# Nanobody design against a YdhG-like domain-containing protein

The target is a YdhG-like domain-containing protein from unclassified Microbacteriaceae.

Target sequence: MPKPTPESVDAYLAGLDAPHRELMSAILDFALTEFPGTTTTIAWKKPHVKLGSEYVLGLEALTHHLFFHPFSEKIITDFASRLTEYKTGKRSIQIPLGWEFDSELMRDILSARIAQVG

Starting nanobody, numbered sequentially along the chain: QVQLQESGGGLVQAGSSLRLACAATGSISNISSSGWYRQAPGKQRGMVAIISEFGYTYYADSVKGRFTISRDNAKNTVYLQMNSLKPEDTATYYCHATARDEVNGVSGRVAYWGQGTQVTVSS

Computed backbone of the complex, before any changes:
């Protein structure tokens, strides 16, 4: 049974428990506030941040964390020394639900991605 | 549309306290988060504190333990209690909010900003 595509970012968030919802909402709102011209949308059935037509961040709620996807293997590599406390994949960072909101790290990662796309 | 009005700034001596207020009007039921940013001359605007619509709070490291964000839902007002003020807290403090915007058919959130209120901390 394929899962339906959420109608909106807020519809996706409404289906989450409070810890996932609050952290994901905070990350989305931070991106919009820090980077004028960005928007949010659903893509691949998950919340995303875009600048124009380019994807700069994807988020997904998993059982014990958020999947944080900056769309760039280079960013994961370049930020490796600042990501030593995180579990990372090739293009992803796991954000634990009890995460101390690190606004400087998040700003720097998103800024690097935005610089890649334009 | 959301309108934000800051108040409570001023000139104080180091070690003093101030309480900033940000009253929200307009389409306030759509607000997803509110908070405070600050900008000192020659610096980028930086996050100070954020409070979600459900009461979760986030703080910049430089203000943790000294500043407290809170919200009075009856007055649609967000407060920043600033204790133990230091000269490096001198800045223009901006209220901000993000709100749900139904302009596009997928989803949108929009950022709104207040006009700013000056906080000056003298040594």
């Amino acid at each position: 049974m394929p899962k339906p595509t959420p109608e909106s970012v807020d519809a996706y968030l409404a289906g989450l428990d409070a810890p996932h919802r609050e952290l994901m909402s905070a990350i989305l709102d931070f991106a919009l506030t820090e980077f004028p011209g960005t928007t949010t949308t659903i893509a691949w059935k998950k919340p995303h941040v875009k600048l124009g037509s380019e994807y700069v961040l994807g988020l997904e709620a998993l059982t014990h964390h958020l999947f944080f996807h900056p769309f760039s293997e280079k960013i994961i590599t370049d930020f490796a020394s600042r990501l030593t406390e995180y579990k990372t994949g090739k293009r992803s960072i796991q954000i634990p639900l009890g995460w101390e909101f690190d606004s400087e790290l998040m700003r720097d990662i998103l800024s690097a991605r935005i610089a890649q796309v334009g | 549309q959301v309108q934000l009005q800051e108040s409570g700034g001023g000139l104080v001596q180091a070690g003093s306290s101030l309480r900033l207020a940000c009253a929200a009007t307009g389409s306030i039921s759509n607000i997803s988060s509110s908070g405070w940013y600050r900008q000192a001359p020659g610096k980028q605007r930086g996050m100070v504190a954020i409070i979600s619509e459900f009461g979760y709070t986030y703080y910049a490291d430089s203000v943790k333990g000294r500043f407290t964000i809170s919200r009075d839902n009856a007055k649609n007002t967000v407060y920043l209690q600033m204790n133990s003020l230091k000269p490096e807290d001198t800045a223009t403090y901006y209220c901000h909010a993000t709100a749900r915007d139904e302009v596009n058919g997928v989803s949108g959130r929009v950022a709104y900003w207040g006009q700013g209120t000056q906080v000056t901390v003298s040594s």

All structures and binding effects described here come from computational prediction rather than measurement.

## Round 1: G105R

Arginine replaces the binder's G105, a CDR3 residue with no stable target contact. The variant ranks worse than the starting design, which remains the template, the best design so far. It has no reliable pose; the loop may need glycine's flexibility here.

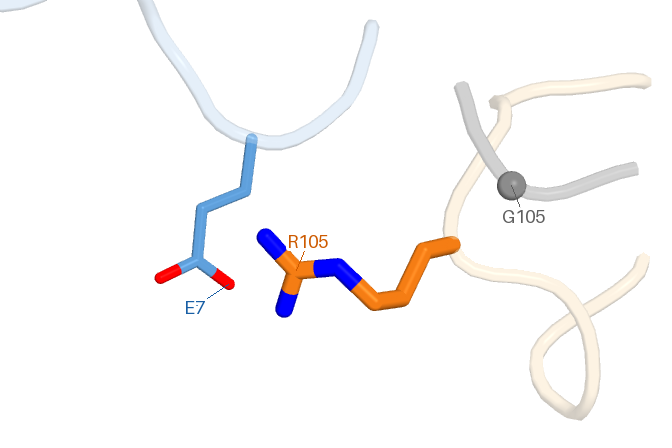
G105R near target E7, with the old side chain gray, the new one orange and the target's residues blue. The close-ups each come from a single predicted structure, whose polar contacts are dashed; a bond that most other predictions lack is treated as absent in the text.

## Round 2: Y56N, Y59I, S107L, A111Y

In CDR2, Y56 rests against target E22 and Y59 grazes target F101. In CDR3, S107 brushes target S8, V9, T40 and T41, and A111 skims target L32 and T33. Predicted affinity is far lower. The binder cannot be placed with confidence, and no single mutation can be blamed.

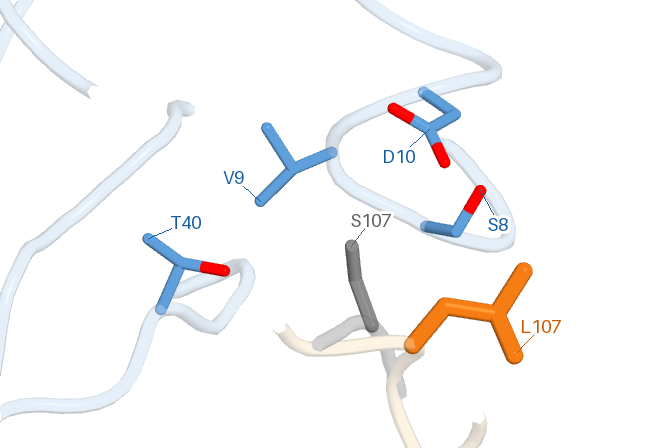
S107L beside target S8, V9, D10 and T40.

## Round 3: Y56F, Y58F, T98S, R109H

The CDR2 tyrosines lie against target E22, A26 and F101. In CDR3, T98 hydrogen-bonds to target D29, while R109 forms salt bridges with target D10 and D29 and a hydrogen bond with S25. This set ranks far worse, with no dependable pose. Histidine, shorter and mostly neutral, probably cannot bridge both aspartates, though its effect is not isolated.

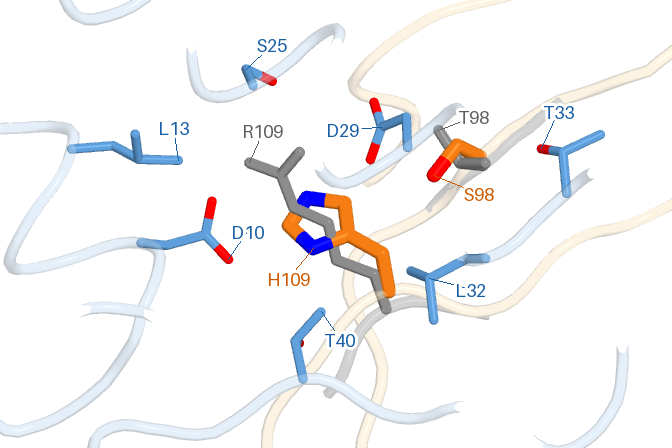
R109H and T98S laid onto the template's pose, near target D10, S25, D29 and T33.

## Round 4: G108N

This mutation adds a side chain at CDR3's G108, which just reaches target T40. Predicted affinity is essentially unchanged, so the template stays. The asparagine only brushes target D10, T40 and T41, apparently too lightly to matter.

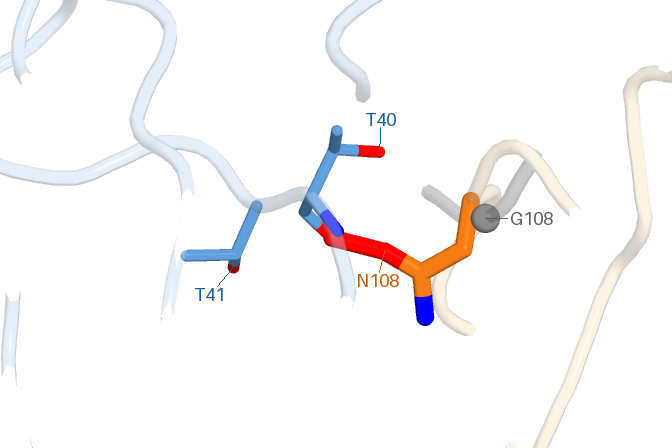
G108N next to target T40 and T41.

## Round 5: S33D, Y56G, Y58L, R109K

CDR1's S33 hydrogen-bonds to target D29. It changes along with the tyrosines that meet target E22, A26 and F101, and the arginine that bridges target D10 and D29. The modelled interaction gets much weaker, and the pose is uncertain. Charge repulsion at target D29, lost aromatic packing and lysine's more limited hydrogen bonding could all contribute.

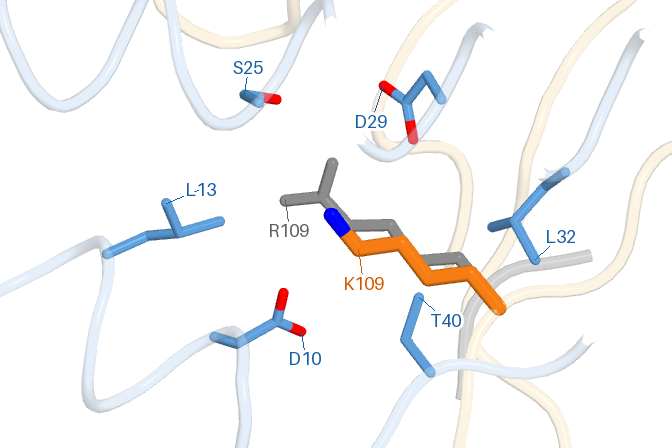
R109K among target D10, S25, D29 and T40.

## Round 6: S32K

Lysine replaces S32, another CDR1 hydrogen-bond partner of target D29. The variant ranks about level with the template and is not kept. K32 forms a salt bridge with target D10 instead, while binder M47, S52 and R100 lose contacts with target F101, E22 and D10, respectively. The gain and losses may cancel.

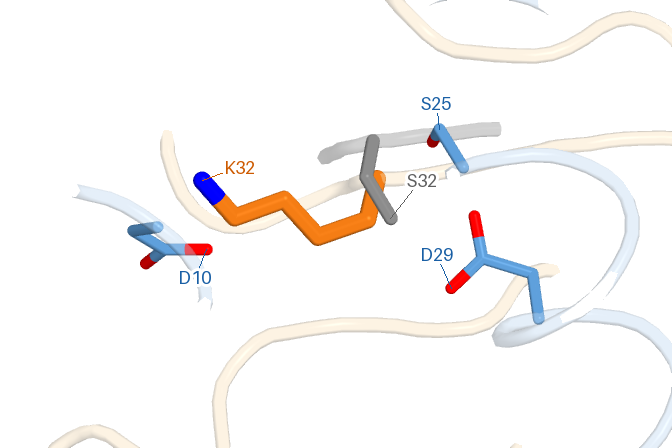
S32K with target D10, S25 and D29.

## Round 7: F54Y, R100A, E102G, S107T

CDR2's F54 leans on target R21 and E22. In CDR3, R100 forms a salt bridge with target D10, E102 has no lasting contact, and S107 skims the surface around target S8 and T40. Together the mutations give far lower predicted affinity. Without a trustworthy pose, the cause remains unclear.

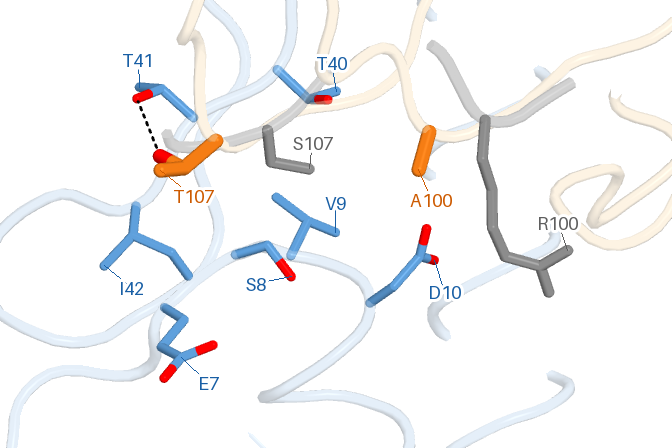
S107T and R100A near target S8, V9, D10 and T40.

## Round 8: F54R

Binder F54, whose ring lies against target R21 and E22, becomes arginine. The design ranks far worse, and no reliable pose emerges. The site may prefer a flat, nonpolar ring along those side chains, and target R21 could repel the added charge.

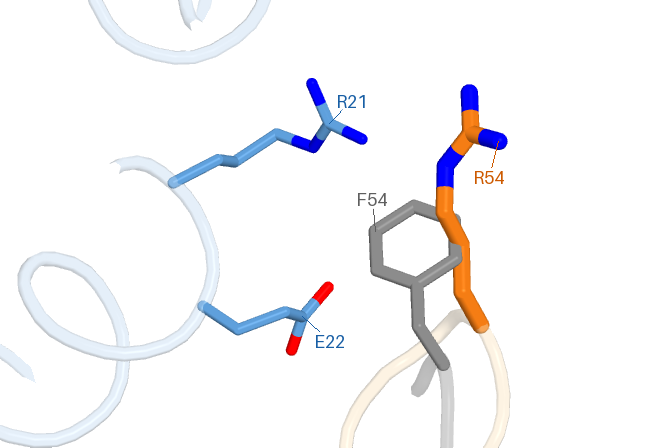
F54R beside target R21 and E22.

## Round 9: S33W

Tryptophan takes the place of binder S33, which hydrogen-bonds to target D29. The result is a much weaker modelled interaction. The binder's placement is uncertain, but the bulky ring probably does not fit against the target helix.

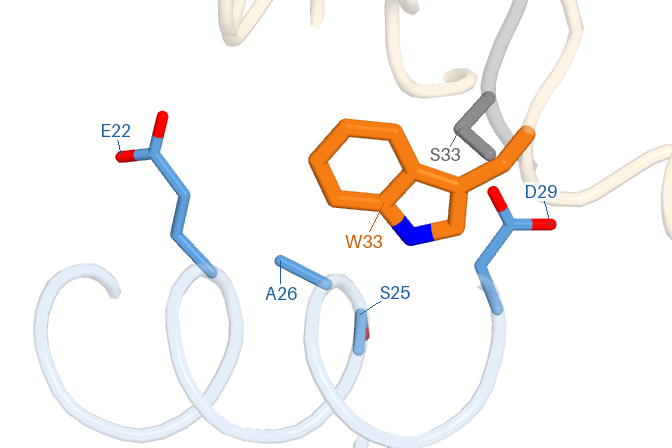
S33W with target E22, S25, A26 and D29.

## Round 10: S32T

Binder S32, hydrogen-bonded to target D29, gains a methyl group. Predicted affinity is higher, and S32T enters the template. Threonine keeps the bond, although framework M47 loses its packing against target F101. The branched side chain may hold the hydroxyl more steadily in position.

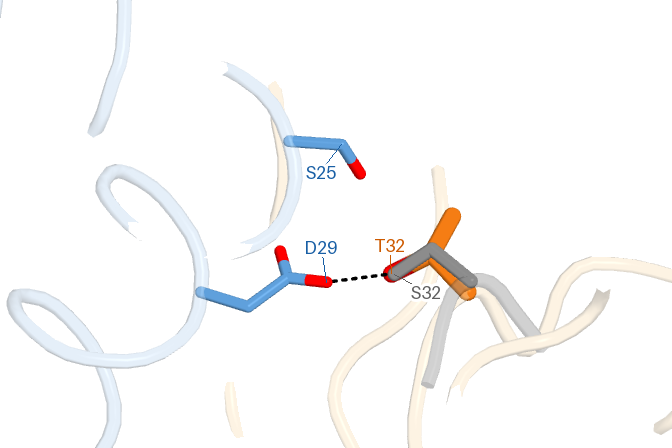
S32T next to target S25 and D29.

## Round 11: S33N, V106I, S107D, A111Y

In the new template, S33 bonds to target D29, CDR3's V106 has no stable contact, and S107 and A111 rest on target S8 and L32, respectively. The combination ranks worse and adopts a different pose. N33 hydrogen-bonds to target D29 and T33, I106 nestles against target V9, D10, L28 and L32, and D107 bonds to target T40, while Y111 finds no steady partner. These new contacts apparently do not make up for leaving the earlier arrangement.

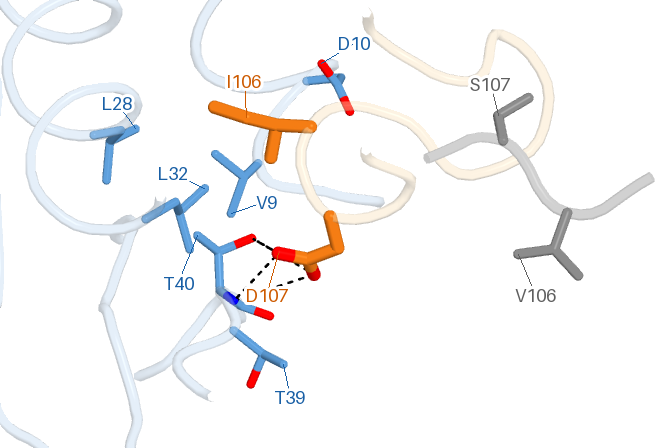
S107D and V106I near target V9, D10, L28, L32 and T40, with the old binder laid onto the new pose.

## Round 12: S33E

Glutamate replaces binder S33, which both touches and hydrogen-bonds to target D29. The modelled interaction gets weaker. E33 still lies against that aspartate, so repulsion between neighboring negative charges is a likely cause.

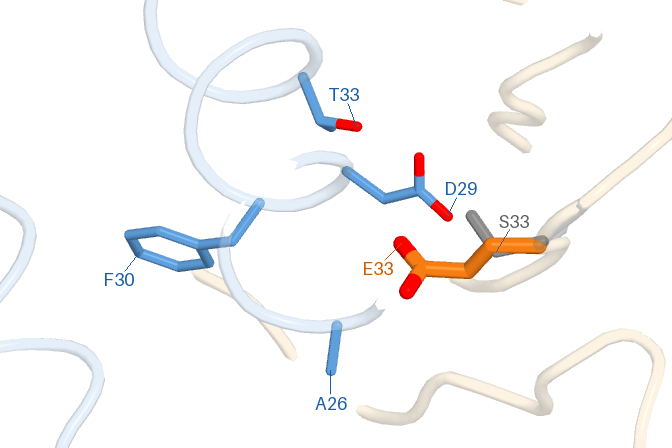
S33E among target A26, D29, F30 and T33.

## Round 13: F54Y, R100I, S107P, A111P

In this template F54 only grazes target R21 and E22, R100 pairs with target D10, and S107 and A111 meet target S8 and L32. Predicted affinity comes out far lower. Y54 sits more closely against its partners, but I100 keeps only packing, the prolines make little or no contact, and binder T98 loses its hydrogen bond to target D29. The prolines may distort CDR3, though neither is tested alone.

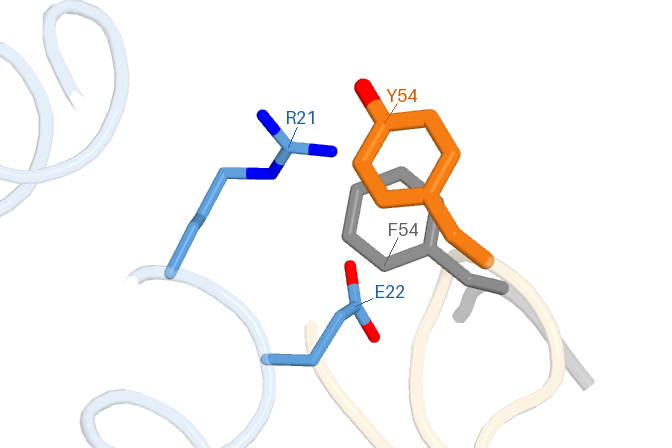
F54Y beside target R21 and E22.

## Round 14: S33G

This mutation removes the binder's S33 side chain, a hydrogen-bond partner of target D29. The ranking hardly moves, and the template keeps serine. Glycine makes only faint contact with the aspartate, suggesting that small size matters more here than the bond.

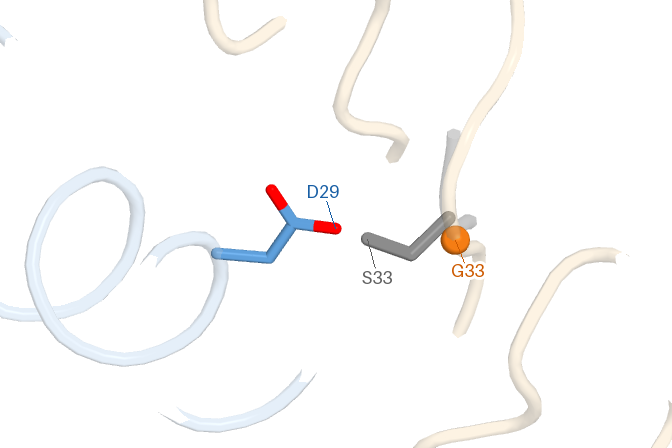
S33G next to target D29.

## Round 15: S33R, Y58V, R100K, S107N

Before mutation, S33 bonds to target D29, Y58 covers target A26 and F101, R100 pairs with target D10, and S107 touches target S8. The variant ranks far worse. N107 gains hydrogen bonds to target V9, T41 and I42, but R33 and K100 retain only packing and V58 makes no stable contact. Crowding at binder position 33 and the missing ring at 58 plausibly outweigh the gains.

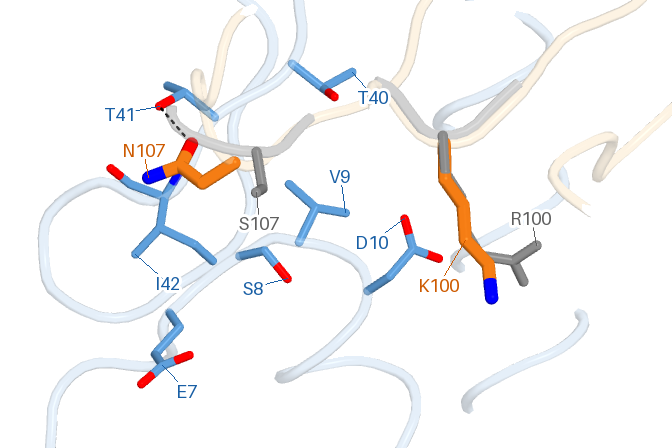
S107N and R100K near target S8, V9, D10, T41 and I42.

## Round 16: Y58F

Binder Y58, lying against target A26 and F101, loses its hydroxyl. The modelled interaction gets stronger, and Y58F joins the template. Phenylalanine keeps both contacts, although binder S52 loses its hydrogen bond to target E22. This nonpolar patch probably prefers a plain ring, which suggests that the other mutations drove the loss in round 3.

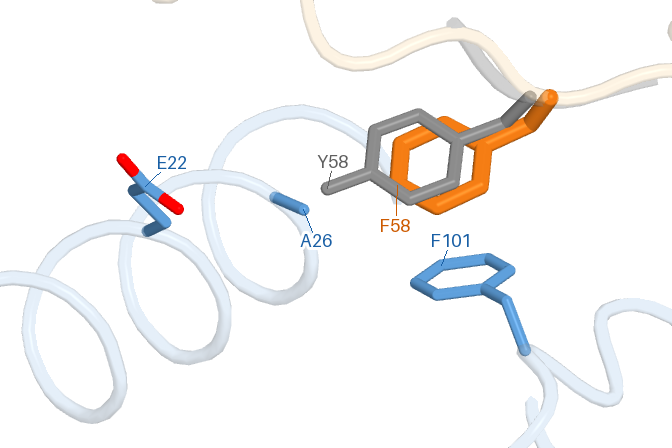
Y58F with target E22, A26 and F101.

## Round 17: Y56K

Lysine replaces CDR2's Y56, which by now has no consistent target contact. Predicted affinity is lower. K56 only grazes target E22 and forms no salt bridge; the contacts do not explain the drop.

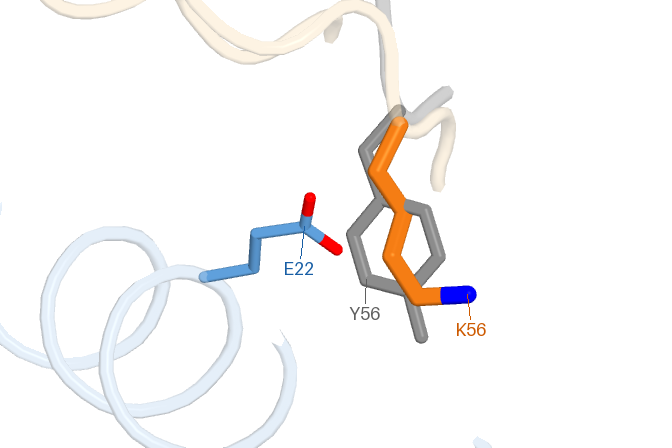
Y56K near target E22.

## Round 18: I28V, Y56K, R100I, G108S

Neither CDR1's I28 nor CDR2's Y56 steadily touches the target. In CDR3, R100 forms a salt bridge with target D10, and G108 brushes target T40. The variant ranks better and becomes the template.

V28 and K56 have no stable contact, I100 rests on target D10 without the salt bridge, and S108 still only brushes target T40. Elsewhere, binder E53 gains a hydrogen bond to target S25, while S107 loses its packing with target S8 and R109 its backbone hydrogen bond with target T40. A subtle adjustment of the loops may be responsible, but no mutation can be credited, particularly as Y56K ranks worse alone.

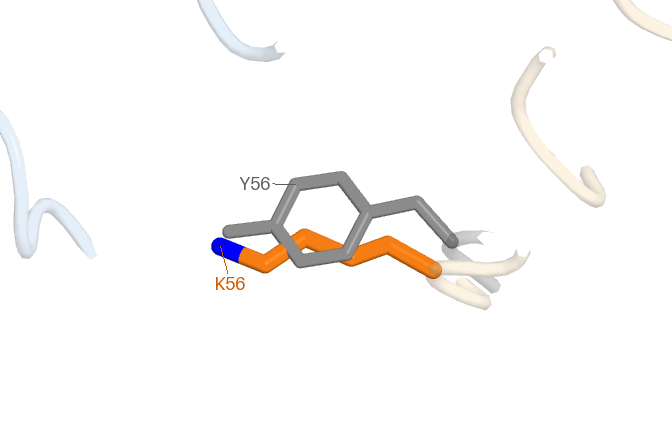
Y56K, with no target residue close enough to be drawn.

## What this target wants from a binder

The best design comes from round 18. It carries I28V, S32T, Y56K, Y58F, R100I and G108S, ranks far better than the start, and has a confidently predicted interface.

Final sequence: QVQLQESGGGLVQAGSSLRLACAATGSVSNITSSGWYRQAPGKQRGMVAIISEFGKTFYADSVKGRFTISRDNAKNTVYLQMNSLKPEDTATYYCHATAIDEVNGVSSRVAYWGQGTQVTVSS

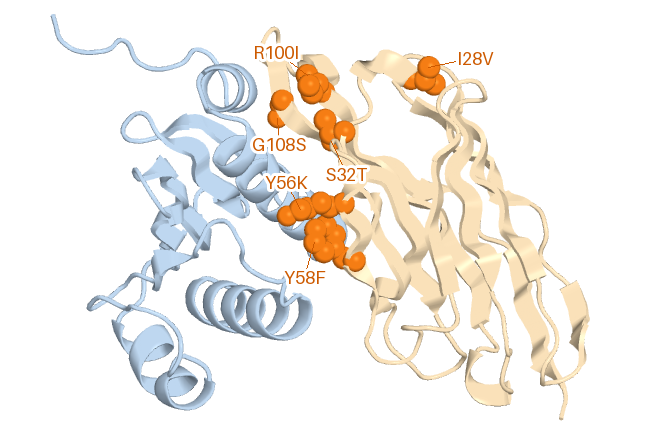
The final complex, with the target pale blue, the binder pale orange and the side chains that differ from the start as orange spheres.

The predictions favor a polar network centered on target D29, which sits in a helix. Binder T32, S33 and T98 offer it hydroxyls, while R109 bridges it to target D10 and, like binder E53, bonds to target S25. Threonine is the preferred residue tried at binder position 32, and position 33 does best with serine or glycine. Arginine at 109 looks worth keeping, although it is only ever replaced alongside other mutations. The salt bridge from position 100 appears dispensable in the final combination.

Around this center, the models favor aromatic packing: binder F58 against target F101, F54 against target R21 and E22, and Y37, H96 and W113 against target T33. Framework Y37 also hydrogen-bonds to target E34, and binder I50 covers target F30. Of these packing positions, only 54 and 58 are varied, and phenylalanine fares best at both.

The predictions disfavor bulky or acidic residues at binder position 33 and arginine at 54 or 105. Every combination that alters S107 also ranks worse, even when it adds hydrogen bonds, so extra contacts around target T40 seem a poor trade for disturbing the center.